The target was the ribonuclease P protein component from Candidatus Komeilibacteria.

Target sequence: MLPRDHRLRGDQQFKKLARYGRSFFGSAVHLKMVQSGQQQTRFAFVVSTKISKRAVVRNTIRRRMREIIRKELPQLKSGFDVLLIARPKAATLEYWELQGQIVELLNKARLFSS

Starting nanobody, numbered sequentially along its chain: DVQLVESGGGLVQPGGSLRLSCAASGRSIRYSVMGWFRQAPGKEREFVVAIFAGLTIKDAVSLEGRFTISRDNAKNTVYLQINSLRPEDTAVYYCASSKGYSRLLVGKPSYYEYWGQGTLVTVSS

Predicted structure:
Amino acid sequence: MLPRDHRLRGDQQFKKLARYGRSFFGSAVHLKMVQSGQQQTRFAFVVSTKISKRAVVRNTIRRRMREIIRKELPQLKSGFDVLLIARPKAATLEYWELQGQIVELLNKARLFSS
Amino acid sequence: DVQLVESGGGLVQPGGSLRLSCAASGRSIRYSVMGWFRQAPGKEREFVVAIFAGLTIKDAVSLEGRFTISRDNAKNTVYLQINSLRPEDTAVYYCASSKGYSRLLVGKPSYYEYWGQGTLVTVSS
Repeated sequence: MLPRDHRLRGDQQFKKLARYGRSFFGSAVHLKMVQSGQQQTRFAFVVSTKISKRAVVRNTIRRRMREIIRKELPQLKSGFDVLLIARPKAATLEYWELQGQIVELLNKARLFSS
Repeated sequence: DVQLVESGGGLVQPGGSLRLSCAASGRSIRYSVMGWFRQAPGKEREFVVAIFAGLTIKDAVSLEGRFTISRDNAKNTVYLQINSLRPEDTAVYYCASSKGYSRLLVGKPSYYEYWGQGTLVTVSS
């Protein structure tokens, strides 16, 4: 579970991401990001019914993405709002494959501090 | 059934350079953790460098950037460029692979599932 200060919320923030966010695409995940003016980088995770009609499946994918981000938090830059959107392939990946793709997207987005 | 085959070792003079290769089969290296280790005579196997998802992971400052890891996903091959070779770099160099990434464990040999047979690098004194 992400700490409260790292949870992205609010319709205005999501509208800003949709309108101004930069996108980075992987086969299983789409990453969108924007500078937020906040101190902490915040994350949200979207797994639509297009991925699966079963809530258990969607919640599992969402939980995996959240855990991957939580482990990397100490290594990430501050000051961004970040959205991770599952794509259909996310339902068929093993955890280690999903982890590698998300970390690769974070790297391409220049979100690592070092 | 993952196999790792190192190549590129040999005898070199101090100050020289070598590029080691690790050809992998049975699993894509793209989202695997790929590491290089070395074992000098009479010493324990030592972590050199690893790569995961495009990130380089280093453990020892004493290597001072003389060791550079890279990969070619299309060839499923990882490379170790060794520059400014010193006699103390003489060792058998091993390629290793694991699934799943852990920053705390990536430097430990027990973390890795598969190992190559090694390639000998000898730096003349």

Nothing here was measured: the structures and the outcomes are all computed predictions.

The first variant, Y31->M in the binder's CDR1, gave a large predicted loss. The tyrosine had rested against target W96, G100, Q101 and E104, with a hydrogen bond to E104. Methionine reached only W96 and G100, and binder R27 and L55 also gave up contacts. A flexible chain seemed a poor substitute for a broad ring on this helical surface.

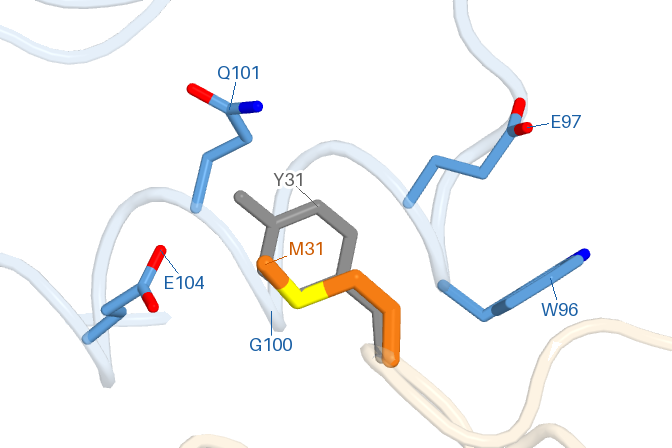
Y31->M beside target W96, E97, G100, Q101 and E104, with the old side chain gray, the new one orange and target residues blue. In every panel, a dashed line is a polar contact in that particular model; some don't hold up in repeat predictions, and the text doesn't count them.

R30->D, one position earlier, was predicted to be severely damaging. The arginine had formed a salt bridge with target E104, despite lying near the positive K108. Aspartate found no stable partner, and binder Y31 and R71 lost their respective packing and salt bridge with E104. The charge reversal probably replaced attraction to that glutamate with repulsion.

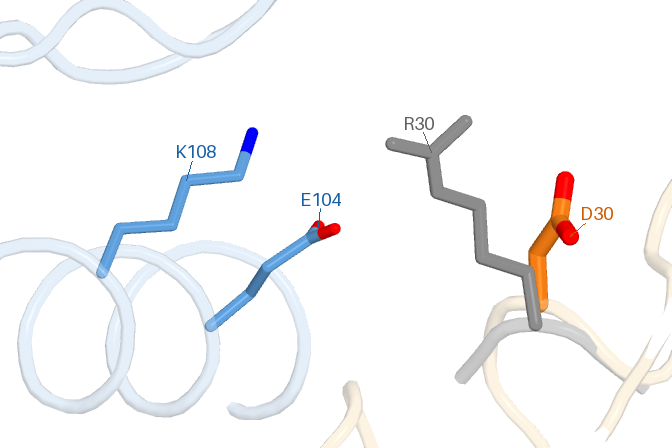
R30->D with target E104 and K108.

In CDR2, G54->N + L55->I brought a large predicted loss. Isoleucine kept the leucine's contacts with target V103, N107 and F112, while asparagine only grazed E104 and N107. Nearby, binder Y31 stopped packing against target E104, and binder A53 left target G100. Replacing a glycine or adding a branch near the backbone could have strained the loop, but neither edit was tested alone.

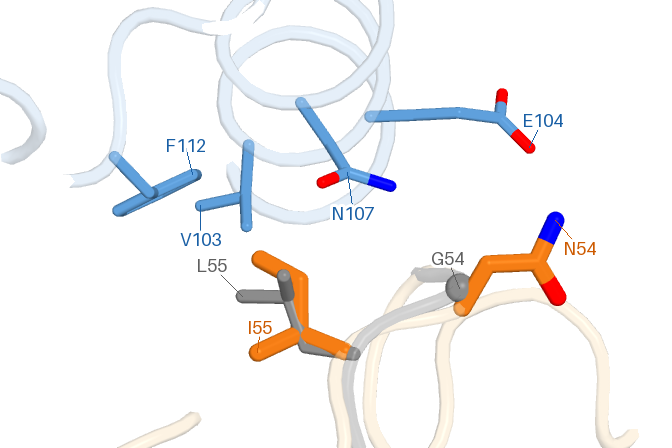
G54->N + L55->I near target V103, E104, N107 and F112.

F52->W, also in CDR2, was predicted to be tolerated, with no real change. The larger ring still covered target Q99 and V103, though no longer G100. Hydrogen bonds from binder Y31 to target E104 and from the binder's Y101 backbone to target Q99 disappeared. The extra bulk brought no evident benefit, so the starting design remained the current lead.

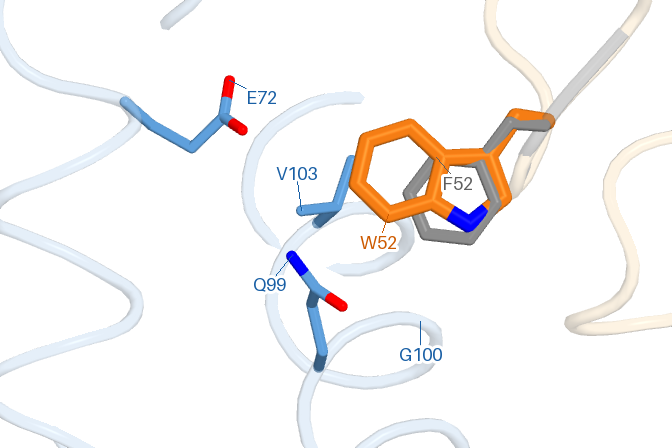
F52->W among target E72, Q99, G100 and V103.

Pairing CDR1 and CDR3 edits, Y31->D + G100->K produced a large predicted loss. Aspartate held none of the tyrosine's contacts, and the salt bridge from binder R71 to target E104 broke. The lysine did settle against target W96, and binder Y101 gained packing with target E72 and Q99. Given the earlier methionine result, removing the ring at binder position 31 was the likelier cause.

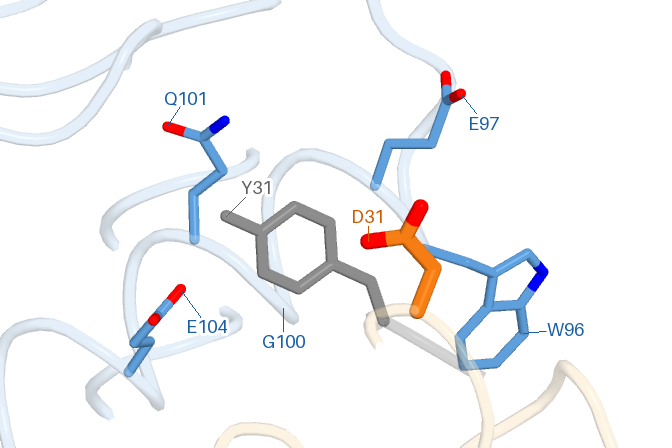
Y31->D facing target W96, E97, G100, Q101 and E104.

The CDR2 combination A53->Y + L55->E was predicted to be strongly damaging. Tyrosine reached target Q101 but gave up the alanine's contact with V103. Glutamate abandoned the hydrophobic target residues V103 and F112 and sat near the similarly charged E104. The whole binder shifted, and its R30 lost the salt bridge to target E104. Crowding, misplaced charge or both could have been responsible.

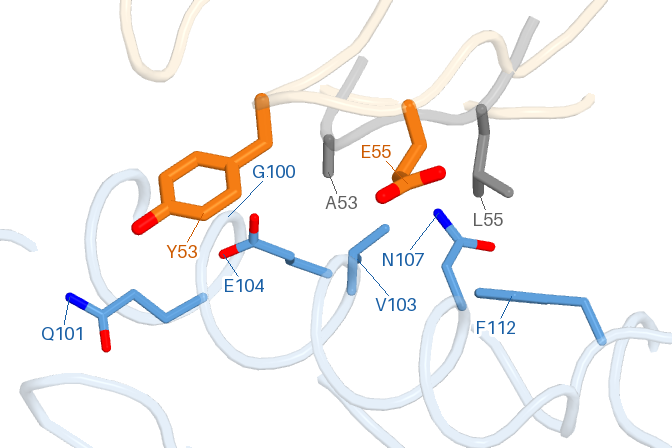
A53->Y + L55->E with target G100, Q101, V103, E104, N107 and F112.

G100->V in the binder's CDR3 gave a predicted gain. The glycine had only brushed target W96 and Q99, whereas valine nestled against the rings of Y95 and W96. A compact hydrophobic side chain apparently filled unused space without costing contacts elsewhere. This variant became the current lead, and V100 was carried forward.

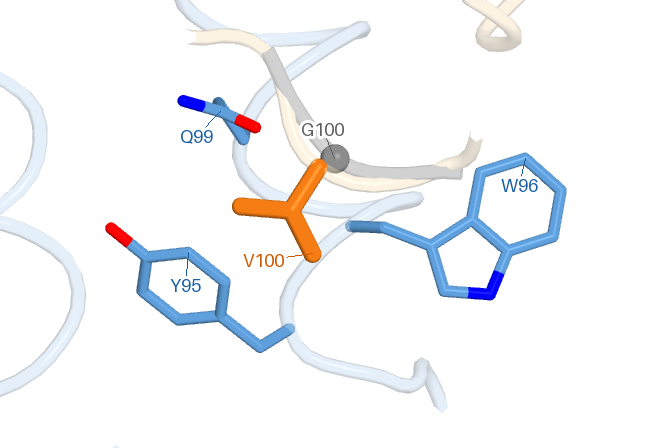
Binder G100->V beside target Y95, W96 and Q99.

Back in CDR1, S28->H + R30->K led to a large predicted loss. The serine had made no lasting contact, while the arginine had paired with target E104. The variant could not be placed reliably on the target, so there were no new contacts to interpret. Keeping a positive charge at binder position 30 was not enough, at least alongside the histidine.

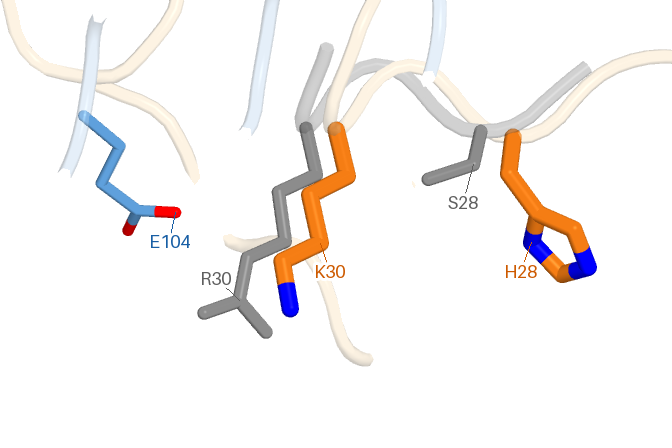
S28->H + R30->K with target E104.

F52->Y was predicted to be damaging. The tyrosine stayed against target G100 and V103 and added a hydrogen bond to the backbone of that glycine, but it let go of Q99. Binder L55 slipped off target V103, binder V100 left target Y95, and the backbone bond from binder Y101 to target Q99 vanished. Accommodating the hydroxyl seemed to cost more than its hydrogen bond returned.

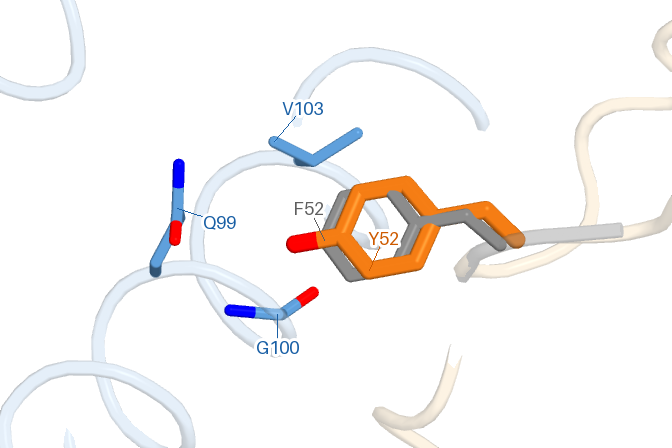
F52->Y against target Q99, G100 and V103.

With R103->N in CDR3 came a large predicted loss. The arginine had made a salt bridge with target E72 and lain along Q75. Asparagine, shorter and neutral, held on to neither, and binder R27, V100 and Y101 lost contacts too. That suggested the arginine's reach and charge helped anchor this edge of the interface.

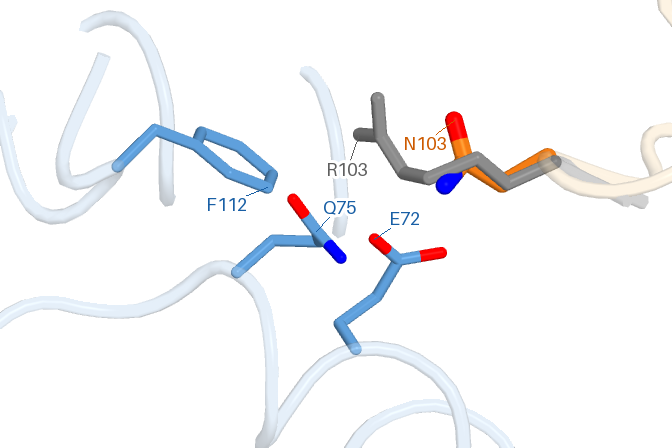
R103->N near target E72, Q75 and F112.

In the same loop, K99->M was predicted to be highly damaging. Methionine leaned on target W96 just as lysine had, so the local contact did not explain the result. The differences lay elsewhere: binder R27 left target W96, binder V100 left target Y95, and binder Y101 exchanged its backbone hydrogen bond to target Q99 for packing. The lysine may have helped hold the loop in position.

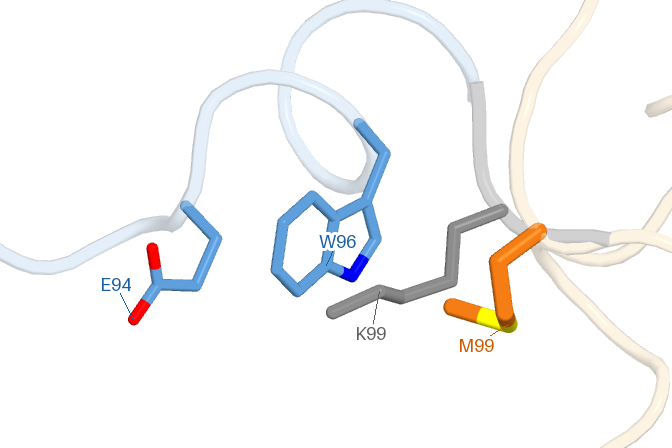
K99->M beside target E94 and W96.

The CDR1 edit S32->I resulted in a predicted loss. Isoleucine pressed against target W96, which serine had scarcely reached, but binder Y31 lost its own contact with that ring. Binder V100 also came away from target Y95, and binder Y101 again traded its backbone bond to target Q99 for packing. The branched side chain appeared to win its place at its neighbours' expense.

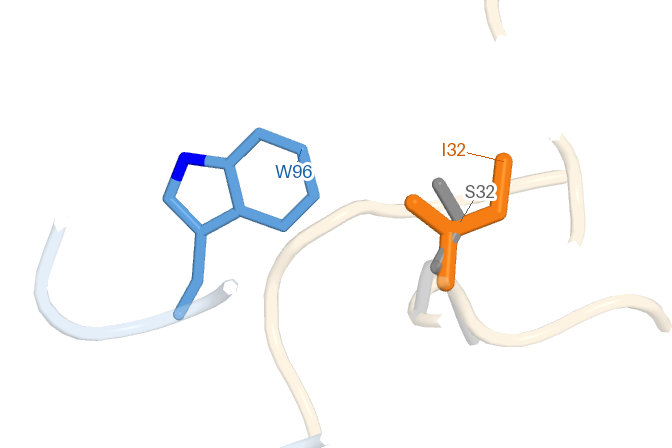
S32->I next to target W96.

V100->G + L104->P in CDR3 was predicted to be tolerated, with neither gain nor loss. The restored glycine gave up packing against target Y95 and W96 and merely skimmed W96 and Q99. Neither leucine nor proline at binder position 104 engaged the target steadily. Since valine had helped earlier, proline may have compensated by stiffening the loop, although the contacts could not show this. The current lead kept V100 and L104.

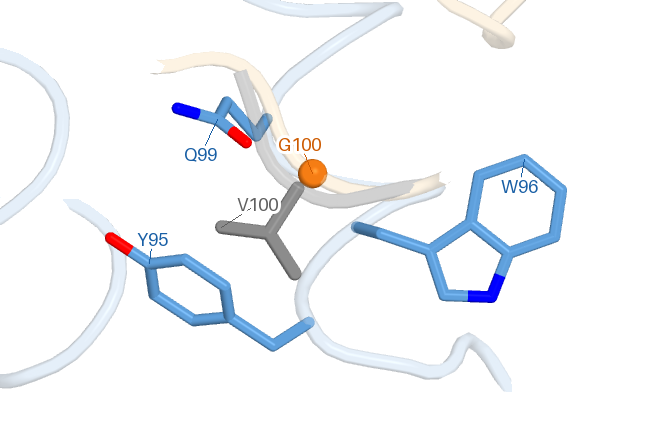
Binder V100->G with target Y95, W96 and Q99.

For Y31->T + L55->D, the outcome was a large predicted loss. The tyrosine had spanned target W96, E97, G100, Q101 and E104, and the leucine had covered V103, N107 and F112. No dependable arrangement of the new complex emerged. Putting small polar residues at both positions plausibly removed too much packing surface, though the blame could not be divided.

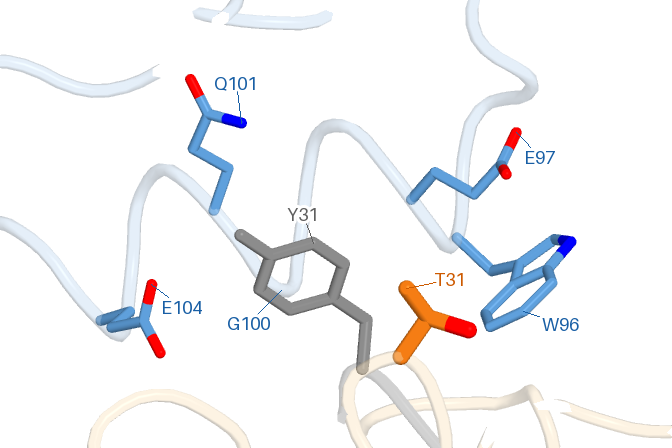
Y31->T, overlaid on the earlier design's pose, with target W96, E97, G100, Q101 and E104.

Y101->F in CDR3 was predicted to be advantageous. Both residues made the same hydrogen bond to target Q99 through their backbone, which needed no side-chain hydroxyl. The contacts therefore showed why the hydroxyl could be spared, but not why removing it helped. F101 joined V100 in the current lead.

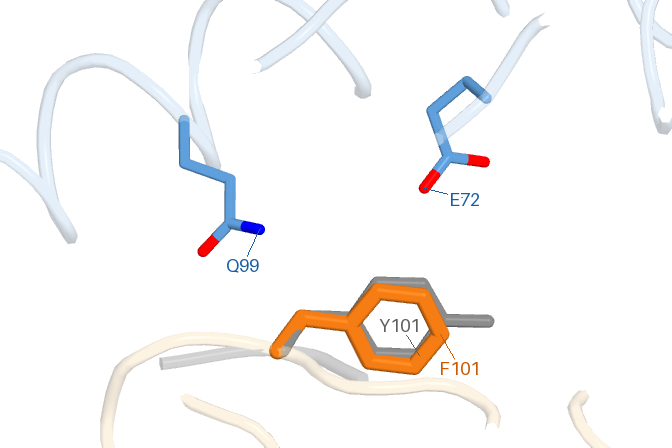
Y101->F near target E72 and Q99.

S32->M + S102->D, spanning CDR1 and CDR3, yielded a predicted gain. Methionine turned the serine's glancing contact with target W96 into packing and, unlike isoleucine, left binder Y31 on that ring. Binder position 102 had no steady partner before or after. The gain came even though binder Y31 and R71 both lost their interactions with target E104. An unbranched chain may have fitted better beside W96, but neither edit could be credited alone. Both entered the current lead.

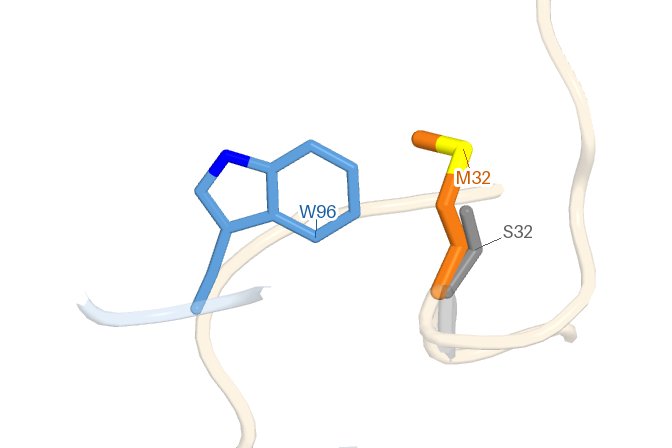
S32->M alongside target W96.

Y31->G + G54->F was predicted to be severely damaging. One edit removed the ring that had covered target W96, G100 and Q101, and the other put a bulky ring where glycine had lightly touched target N107. The variant's placement was too uncertain to read contacts from. Lost packing and new crowding were both plausible, and neither edit was kept.

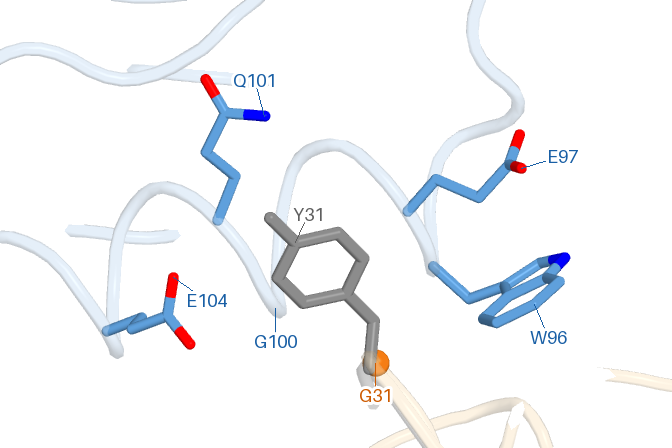
Y31->G, superimposed on the earlier design's pose, with target W96, E97, G100, Q101 and E104.

The best design overall thus carried S32->M + G100->V + Y101->F + S102->D. It represented a large predicted gain over the start, and its interface was modelled with confidence.

Final sequence: DVQLVESGGGLVQPGGSLRLSCAASGRSIRYMVMGWFRQAPGKEREFVVAIFAGLTIKDAVSLEGRFTISRDNAKNTVYLQINSLRPEDTAVYYCASSKVFDRLLVGKPSYYEYWGQGTLVTVSS

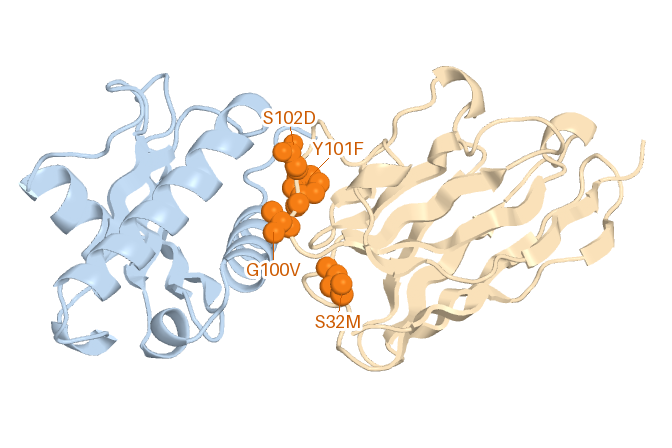
The whole final complex, with the target pale blue, the binder pale orange and the side chains that differ from the start shown as orange spheres.

Taken together, the predictions favored a binder that covered the target's helical face from Y95 to N107 with aromatic and hydrophobic side chains. Target W96 was a hub, surrounded by binder R27, Y31, M32 and K99, with binder V100 on the adjacent Y95. Every variant that replaced binder Y31 fared far worse, and its ring seemed to matter more than its hydrogen bond, which the best design lacked. Around target V103, the favored binder residues were phenylalanine or tryptophan at 52, a small alanine at 53, glycine at 54 and a leucine at 55 that also reached target N107 and F112.

Around this packing, the predictions favored arginines at binder positions 30 and 103, paired with target E104 and E72 respectively, and phenylalanine at binder position 101, its backbone bonded to target Q99. They argued against giving up either arginine or binder K99, and against isoleucine at 32 or tyrosine at 52. Variants with an acidic residue at binder position 30, 31 or 55, or more bulk at 53 or 54, also did poorly, although most carried a second edit. Added hydrophobic contact near target Y95 and W96 was favored when the neighbouring binder residues kept their own hold on those rings.